The binder covered a surface made mostly of loops on its target, a DUF1064 domain-containing protein. Charged and polar side chains lay there alongside a pair of leucines, with an arginine reaching in from a strand.

Target sequence: MQSPTALNKRGNKVTIDGYTFDSQKEANFYTKFVKNCGLPFEVHPRFRLTELTPTADGIGKISAIAYSPDFIIKNLDGSWRHVIDIKNSFGVYGIDQSVKLRFRLFALRYGHPVEAIVVRARDFKVITQGVTKPLNEKRPFITDNFDYEWKDATNY

Starting binder, a 75-residue minibinder: NLERFLKRLIRRLDRLYLRIVRWLQRIFGGSGGGEDDEEKERLFKLIVKIIRPIFKRAFRVLNELEEIVKEEEDQ

This is the structural model for those sequences.
């Protein structure tokens, strides 16, 4: 779905601490929960989900698929703790089928699922994506820090 | 066994670090904004900058030992 509000938000980038965010919602999540979490993190890291690949006949090329989560929170040893994508909601308007496909491809390729997060004023809702036992969208995992593990936001 | 012991030790160290960070956040965590929040945030970041390398080194050593033990058990 496309709306004028979505286009306006895309045009209103926010810069904090040298990072440029696509929306105030992402910037708020960074400020409230990420910048002082005490763990290393990355903002907008870029990943390849599929490679640029020749057609079977060699005449053309099949486009690569890329994906950029909003944040990665790391353990102190540098391993991944959370791969985070900020969403407006868990329903179809917040997470469409193409986004769901990218989440599954990311989990398949990197072995670490993406956590969809809906931000609130003093906490955030988490549902781990691309897994066989996801939480119900009406009963997400709720927390205000990154001490949890991705599987806490699942039914595993 | 030794691998399982090392995994538990790594997890305990992780929890200890996070407990210290959360304690520091309660002491120096943001109030309602303003210059007071900026000074508290600066102090928090300074303290974390001091303790983080210590814990990072401990994690590195333990992870390396775990990998060595894992490789010996896989052979």
């Amino acid at each position: 779905m496309q709306s004028p509000t979505a286009l306006n938000k895309r045009g209103n980038k926010v810069t904090i601490d040298g990072y440029t965010f696509d929306s105030q919602k992402e910037a708020n999540f960074y400020t409230k929960f990420v910048k002082n979490c005490g763990l290393p993190f990355e903002v907008h890291p870029r990943f390849r989900l599929t490679e640029l690949t020749p057609t079977a006949d060699g005449i053309g090329k099949i486009s690569a698929i890329a994906y950029s989560p909003d944040f990665i929170i790391k353990n102190l040893d540098g391993s991944w703790r959370h791969v985070i994508d900020i969403k407006n909601s868990f329903g179809v308007y917040g997470i469409d089928q193409s986004v769901k496909l990218r989440f599954r491809l990311f989990a398949l390729r990197y072995g670490h699922p993406v956590e969809a997060i809906v931000v609130r004023a003093r906490d955030f809702k988490v549902i781990t994506q691309g897994v066989t036992k996801p939480l119900n969208e009406k009963r997400p995992f709720i927390t205000d820090n990154f001490d949890y593990e991705w599987k806490d936001a699942t039914n595993y | 066994n030794l691998e399982r012991f090392l995994k538990r030790l790594i997890r305990r160290l992780d929890r200890l670090y996070l407990r210290i960070v959360r304690w520091l956040q309660r002491i120096f965590g943001g109030s309602g904004g303003g210059e007071d929040d900026e000074e508290k945030e600066r102090l928090f970041k300074l303290i974390v900058k001091i303790i983080r390398p210590i814990f990072k080194r401990a994690f590195r050593v333990l992870n390396e030992l775990e990998e060595i033990v894992k490789e010996e058990e896989d052979q």

The binder's first helix lay against the target's Asn36, Gly38, Leu39, Leu76, Arg81, Asn145 and Asp147. Its second helix met the target's Lys35, Asn36, Leu76 and Asp77. All structures and binding outcomes here were predicted, with no measurement of affinity behind them. Each variant was compared with the parent sequence, meaning the best design up to that point.

## Variant 1: position 41

Glu41Gln, in the binder's second helix, ranked lower than the parent sequence. The glutamate had formed a salt bridge with the target's Lys35 and rested against Asn36. Glutamine keeps the shape but drops the charge, which may have mattered in this background, though the variant could not be placed reliably on the target.

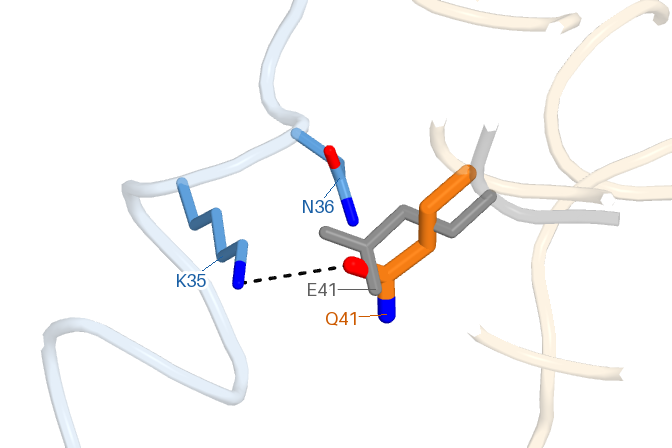
Glu41Gln beside the target's Lys35 and Asn36, with the old side chain in gray, the new one in orange and target residues in blue. The close-ups each come from a single predicted structure, whose polar contacts are dashed; the description keeps to bonds found in a majority of the models.

## Variant 2: positions 14 and 27

With Asp14Glu and Ile27Glu, both in the first helix, the modelled interaction got weaker. The binder's Asp14 had paired with the target's Arg81, while Ile27 had made no consistent contact. Glutamate preserves aspartate's charge at a longer reach, but the binding geometry was uncertain, and neither mutation could be singled out.

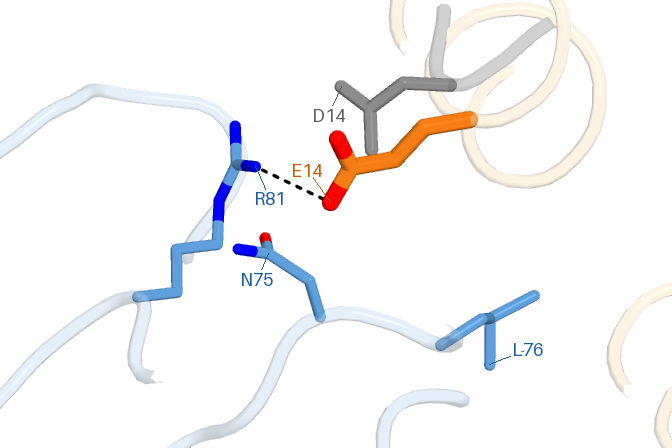
Asp14Glu near the target's Asn75, Leu76 and Arg81.

## Variant 3: position 25

Gln25Thr brought a predicted loss. From the first helix, the glutamine had hydrogen-bonded to the backbone of the target's Asn36. Threonine is shorter and less comfortable in a helix, so it may have failed to reach, although no dependable model of the complex emerged to show this.

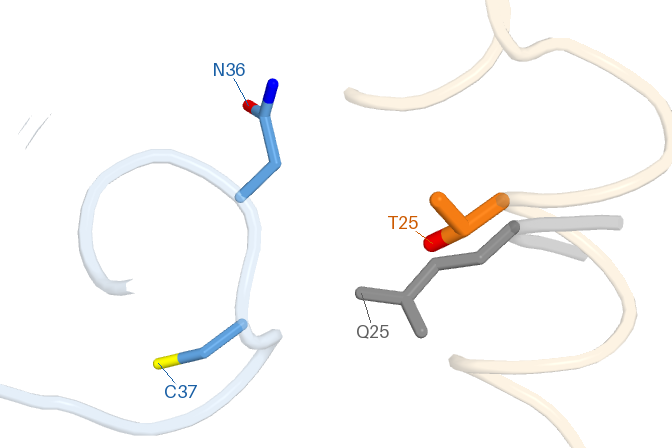
Gln25Thr with the target's Asn36 and Cys37.

## Variant 4: position 14

Asp14Gln was expected to give a weaker binder. The salt bridge to the target's Arg81 disappeared, and the glutamine instead lay against Asn75 and hydrogen-bonded to the Leu76 backbone. The binder's Phe55 and Phe59 also gained packing on the target's Leu76 and Asp77, respectively. These additions apparently did not repay the lost charge pair.

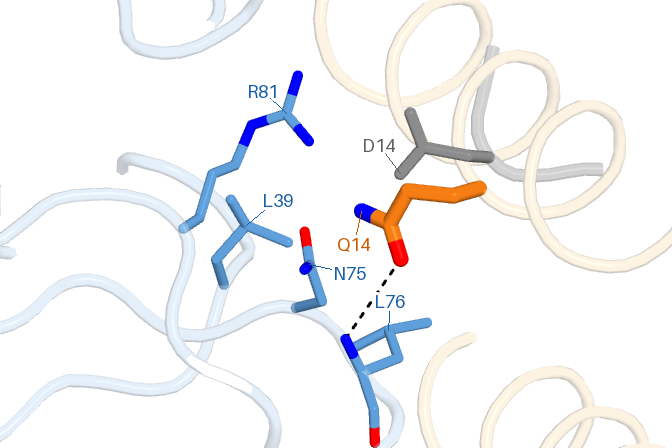
Asp14Gln among the target's Leu39, Asn75, Leu76 and Arg81.

## Variant 5: positions 21, 52 and 59

The combination of Val21Thr, Arg52Glu and Phe59Arg ranked lower. The binder's Val21 had sat on the target's Gly38, and its Arg52 and Phe59 on Leu76. Putting polar or differently charged groups at these packing sites plausibly disturbed them, but without a trustworthy placement of the binder the cause stayed open.

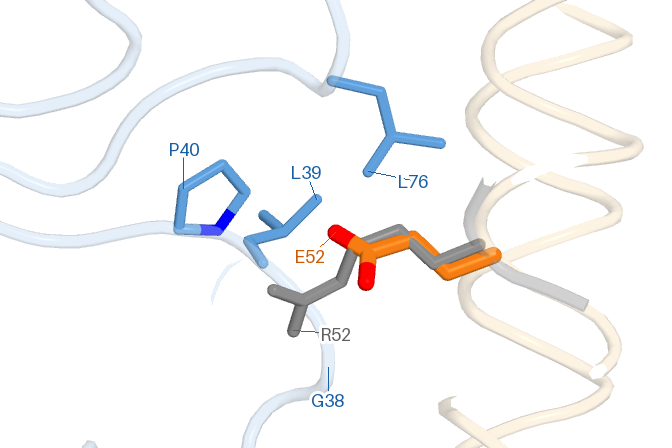
Arg52Glu near the target's Gly38, Leu39, Pro40 and Leu76.

## Variant 6: positions 41, 56 and 67

Glu41Gln, Lys56Ala and Glu67Arg together produced a predicted gain, and this variant became the parent sequence. The binder's Gln41 exchanged the salt bridge with the target's Lys35 for a hydrogen bond to Asn36. Ala56 settled against the target's Leu76, which the lysine had only grazed, and position 67 stayed clear of the target.

Elsewhere, the binder's Arg15 formed a salt bridge with the target's Asp147, Asp14 came close to that same negative charge, and Phe59 packed against the target's Asp77. Since Glu41Gln alone had ranked lower, the gain evidently depended on one or both of its companions.

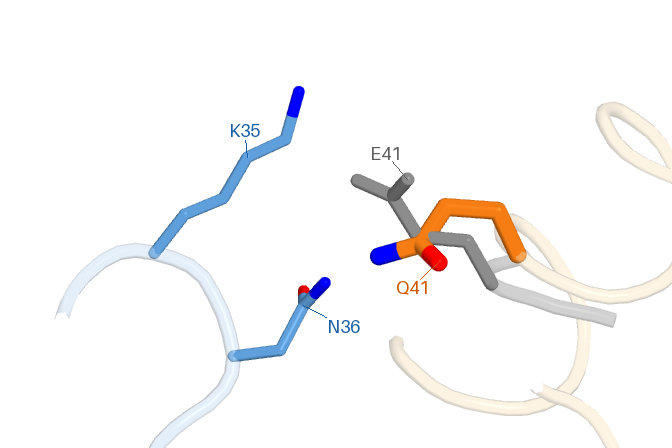
Glu41Gln next to the target's Lys35 and Asn36.

## Variant 7: positions 14, 25 and 59

Asp14Tyr, Gln25Met and Phe59Leu weakened the modelled interaction. The binder's Tyr14 leaned on the target's Leu39 and Arg81 without a salt bridge, and Met25 touched Asn36 without the backbone hydrogen bond. Leu59 kept the target's Leu76 but lost Asp77. Trading polar bonds for simple packing was a likely cost, though the mutations could not be separated.

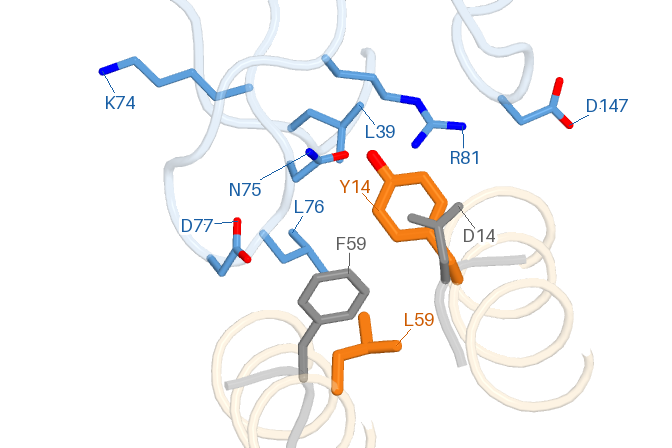
Asp14Tyr and Phe59Leu with the target's Leu39, Leu76, Asp77, Arg81 and Asp147.

## Variant 8: position 45

Lys45Gln ranked higher and was carried into the parent sequence. In the binder's second helix, the lysine had held its positive charge close to the target's Lys35. Glutamine removed that pairing and hydrogen-bonded to the target's Asn36. The neutral amide probably helped in both ways, relieving repulsion while offering a partner to the asparagine.

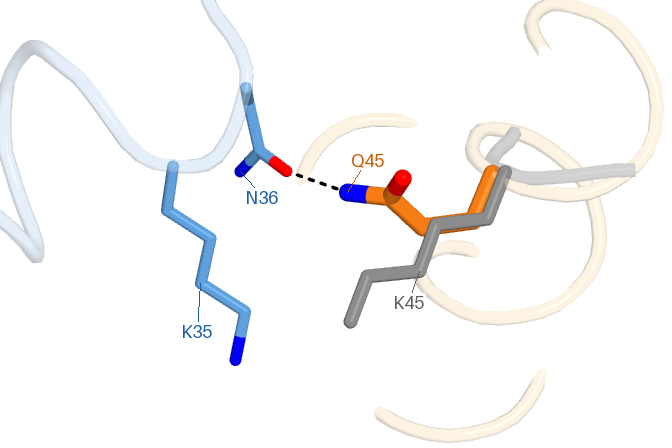
Lys45Gln facing the target's Lys35 and Asn36.

## Variant 9: positions 18 and 45

A large predicted loss followed Leu18Val and Gln45Glu. The shorter valine in the binder's first helix still met the target's Asp147 but no longer reached Leu39. Glu45 gave up the hydrogen bond to the target's Asn36 and only brushed Lys35, so the opposite charges yielded no salt bridge. The binder's Phe59 also left the target's Asp77. Either mutation could have driven the decline.

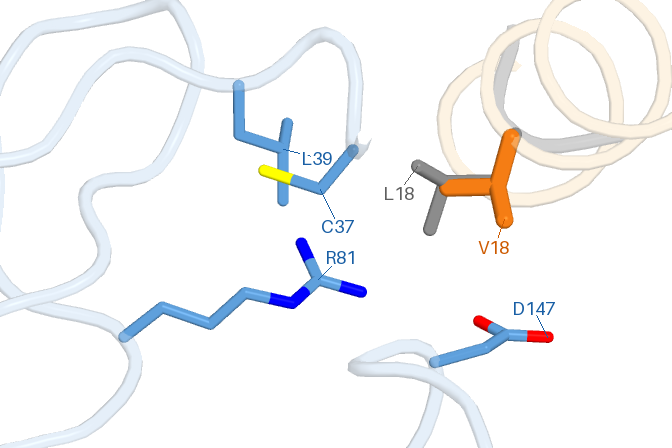
Leu18Val among the target's Cys37, Leu39, Arg81 and Asp147.

## Variant 10: positions 17, 21 and 22

The variant carrying Tyr17Phe, Val21Thr and Arg22His ranked far lower. The binder's Tyr17 had hydrogen-bonded to the backbone of the target's Gly38 and packed against Gly38, Leu39 and Leu76. Val21 had also covered Gly38, whereas Arg22 had only skimmed the target's Asn145 and Asp147. Phenylalanine lacks tyrosine's hydroxyl and threonine is more polar than valine, so the hold on this loop may have suffered. The model was too uncertain to confirm it.

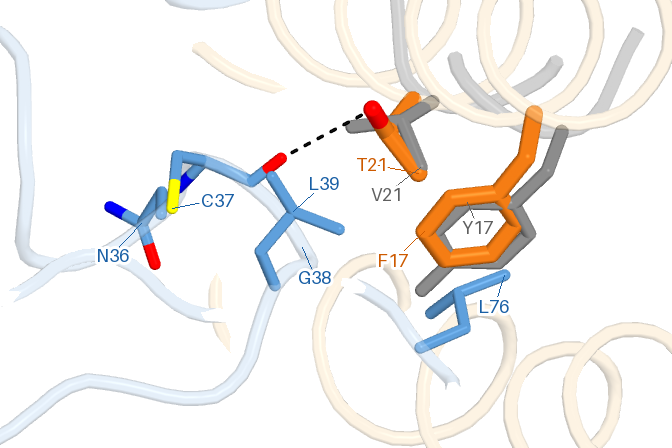
Tyr17Phe and Val21Thr along the target's Asn36, Gly38, Leu39 and Leu76.

## Variant 11: positions 14, 44 and 45

Asp14Gln, Phe44Ile and Gln45Lys made the modelled interaction much weaker. The binder's Gln14 abandoned the target's Arg81 for hydrogen bonds to Asn75 and the Leu76 backbone. Ile44 lost the phenylalanine's packing on the target's Asn36, and Lys45 kept only a faint contact where glutamine had bonded to it. Thinner coverage of that asparagine plausibly compounded the missing salt bridge.

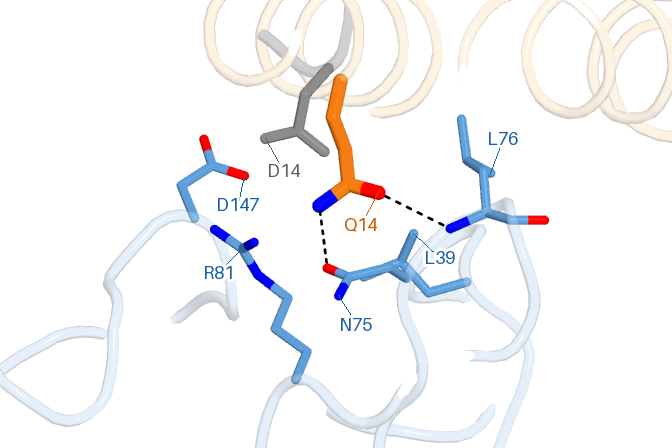
Asp14Gln near the target's Asn75, Leu76, Arg81 and Asp147.

## Variant 12: position 14

On its own in the current parent sequence, Asp14Gln ranked lower. The glutamine again bonded to the target's Asn75 and Leu76 backbone, and it removed the like-charge pairing with Asp147. Even so, the salt bridge to the target's Arg81 seemed to be worth more. The decline was smaller than in variant 11, suggesting that the mutations at binder positions 44 and 45 had jointly added to that loss.

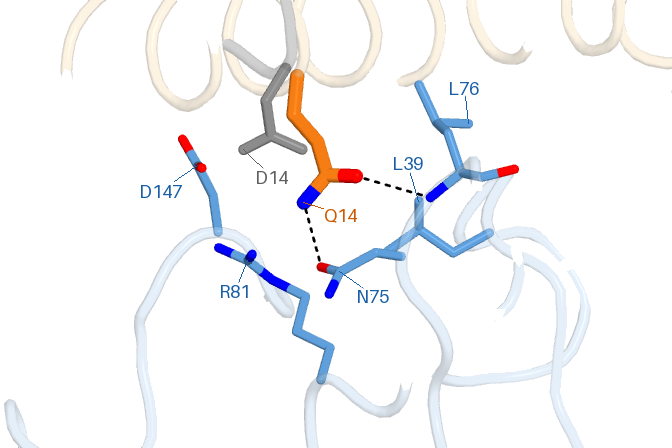
Asp14Gln with the target's Leu39, Asn75, Leu76, Arg81 and Asp147.

## Variant 13: position 52

Arg52His was expected to bind more weakly. The arginine had packed against the target's Leu76, while the histidine turned to Pro40. The binder's Asp14 also ceased to crowd the target's Asp147, which did not rescue the variant. Arginine's long, flexible side chain probably suited the leucine better than a short ring did.

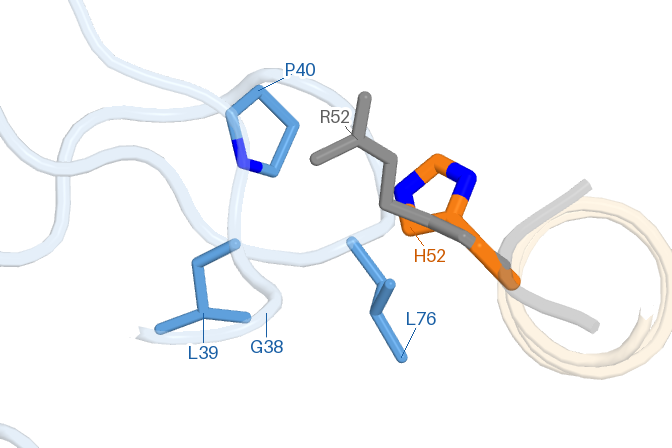
Arg52His near the target's Pro40 and Leu76.

## Variant 14: positions 21, 45 and 55

Val21Ile, Gln45Val and Phe55Val gave a predicted loss. The binder's Ile21 stayed on the target's Gly38, and Val55 packed on Leu76, which the phenylalanine had scarcely met. Val45, however, could not hydrogen-bond to the target's Asn36. The binder's Tyr17 and Phe59 also lost contact with the target's Leu39 and Asp77, respectively. The missing amide was one possible cause among several.

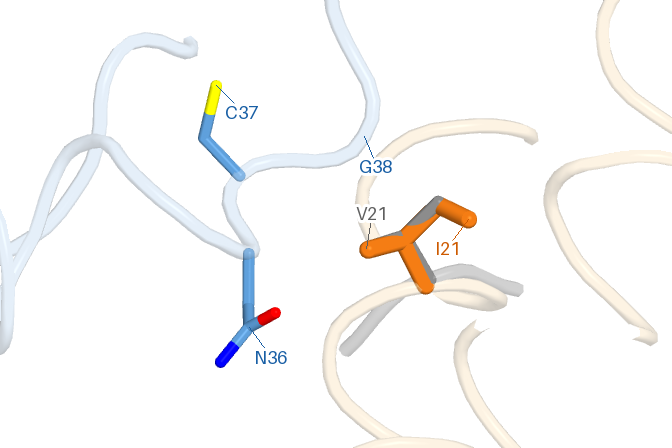
Val21Ile beside the target's Asn36, Cys37 and Gly38.

## Variant 15: positions 15 and 59

With Arg15Ser and Phe59Ile, the modelled interaction got stronger, and both mutations entered the parent sequence. The binder's Ser15 kept only a light touch on the target's Asp147 in place of a salt bridge. Ile59 packed on Leu76 alone, where phenylalanine had also reached the target's Asn75 and Asp77, and the binder's Tyr17 slipped off Leu39. These lost contacts did not explain the gain, and neither mutation was tested alone.

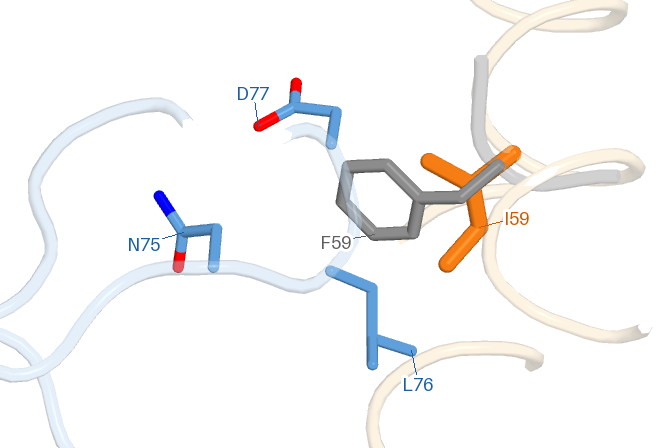
Phe59Ile by the target's Asn75, Leu76 and Asp77.

## Variant 16: positions 41 and 48

Gln41Ser and Val48Ser ranked far lower than the parent sequence. Neither serine held a lasting contact, whereas the binder's Gln41 had bonded to the target's Asn36 and Val48 had grazed Gly38. The binder's Gln45 also lost its bond to Asn36, and its Val21 and Arg60 left the target's Gly38 and Asp77. New contacts from the binder's Ser15, Tyr17 and Arg22 to the target's Asp147, Leu39 and Asn145 did not compensate. The pattern suggested that the binder had shifted, loosening its second helix.

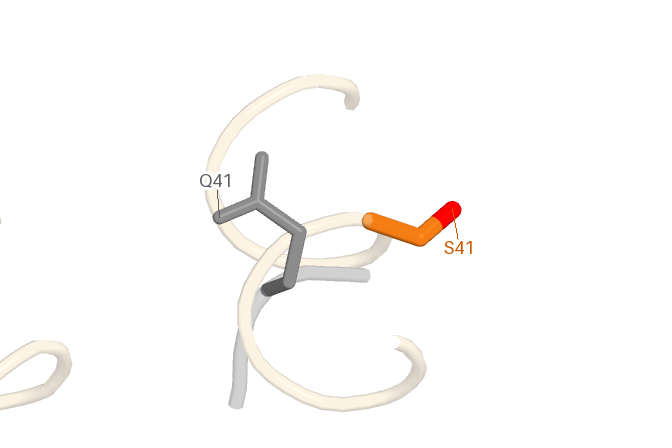
Gln41Ser, with the old binder superimposed on the new pose and no target residue near enough to draw.

## The resulting design

The best design overall was variant 15, which carried Arg15Ser, Glu41Gln, Lys45Gln, Lys56Ala, Phe59Ile and Glu67Arg. It ranked far higher than the starting binder, and its interface was predicted with confidence.

Final sequence: NLERFLKRLIRRLDSLYLRIVRWLQRIFGGSGGGEDDEEKQRLFQLIVKIIRPIFARAIRVLNELERIVKEEEDQ

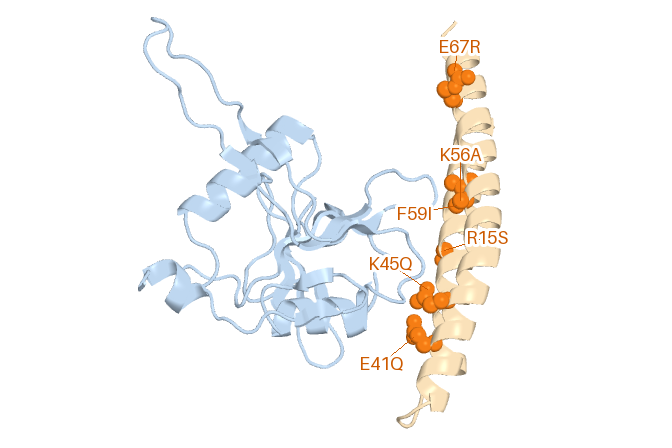
The final complex, with the target in pale blue, the binder in pale orange and side chains that differ from the start as orange spheres.

## What this target wants

At the target's Asn36, the predictions favored long, neutral amides: binder Gln25 bonding to the backbone, with Gln41 and Gln45 adding hydrogen bonds and Phe44 packing alongside. Gln45 was supported by a single mutation, whereas Gln41 was favored only in combination. The predictions also preferred aspartate at binder position 14, facing the target's Arg81, despite the nearby Asp147.

The best model covered the target's Gly38 and Leu39 with binder Tyr17, Leu18 and Val21, the tyrosine also bonding to the backbone. It surrounded the target's Leu76 with Tyr17, the long Arg52 and the nonpolar Ala56 and Ile59. Binder Arg60 and Asn63 met the target's Asp77, though neither was mutated.

The predictions argued against neutralizing binder position 14, placing lysine at 45 near the target's Lys35, and shortening the side chains at 25 or 52. Extra contacts were no guarantee of a predicted gain, particularly when they came at the expense of the bonds to the target's Arg81 or Asn36.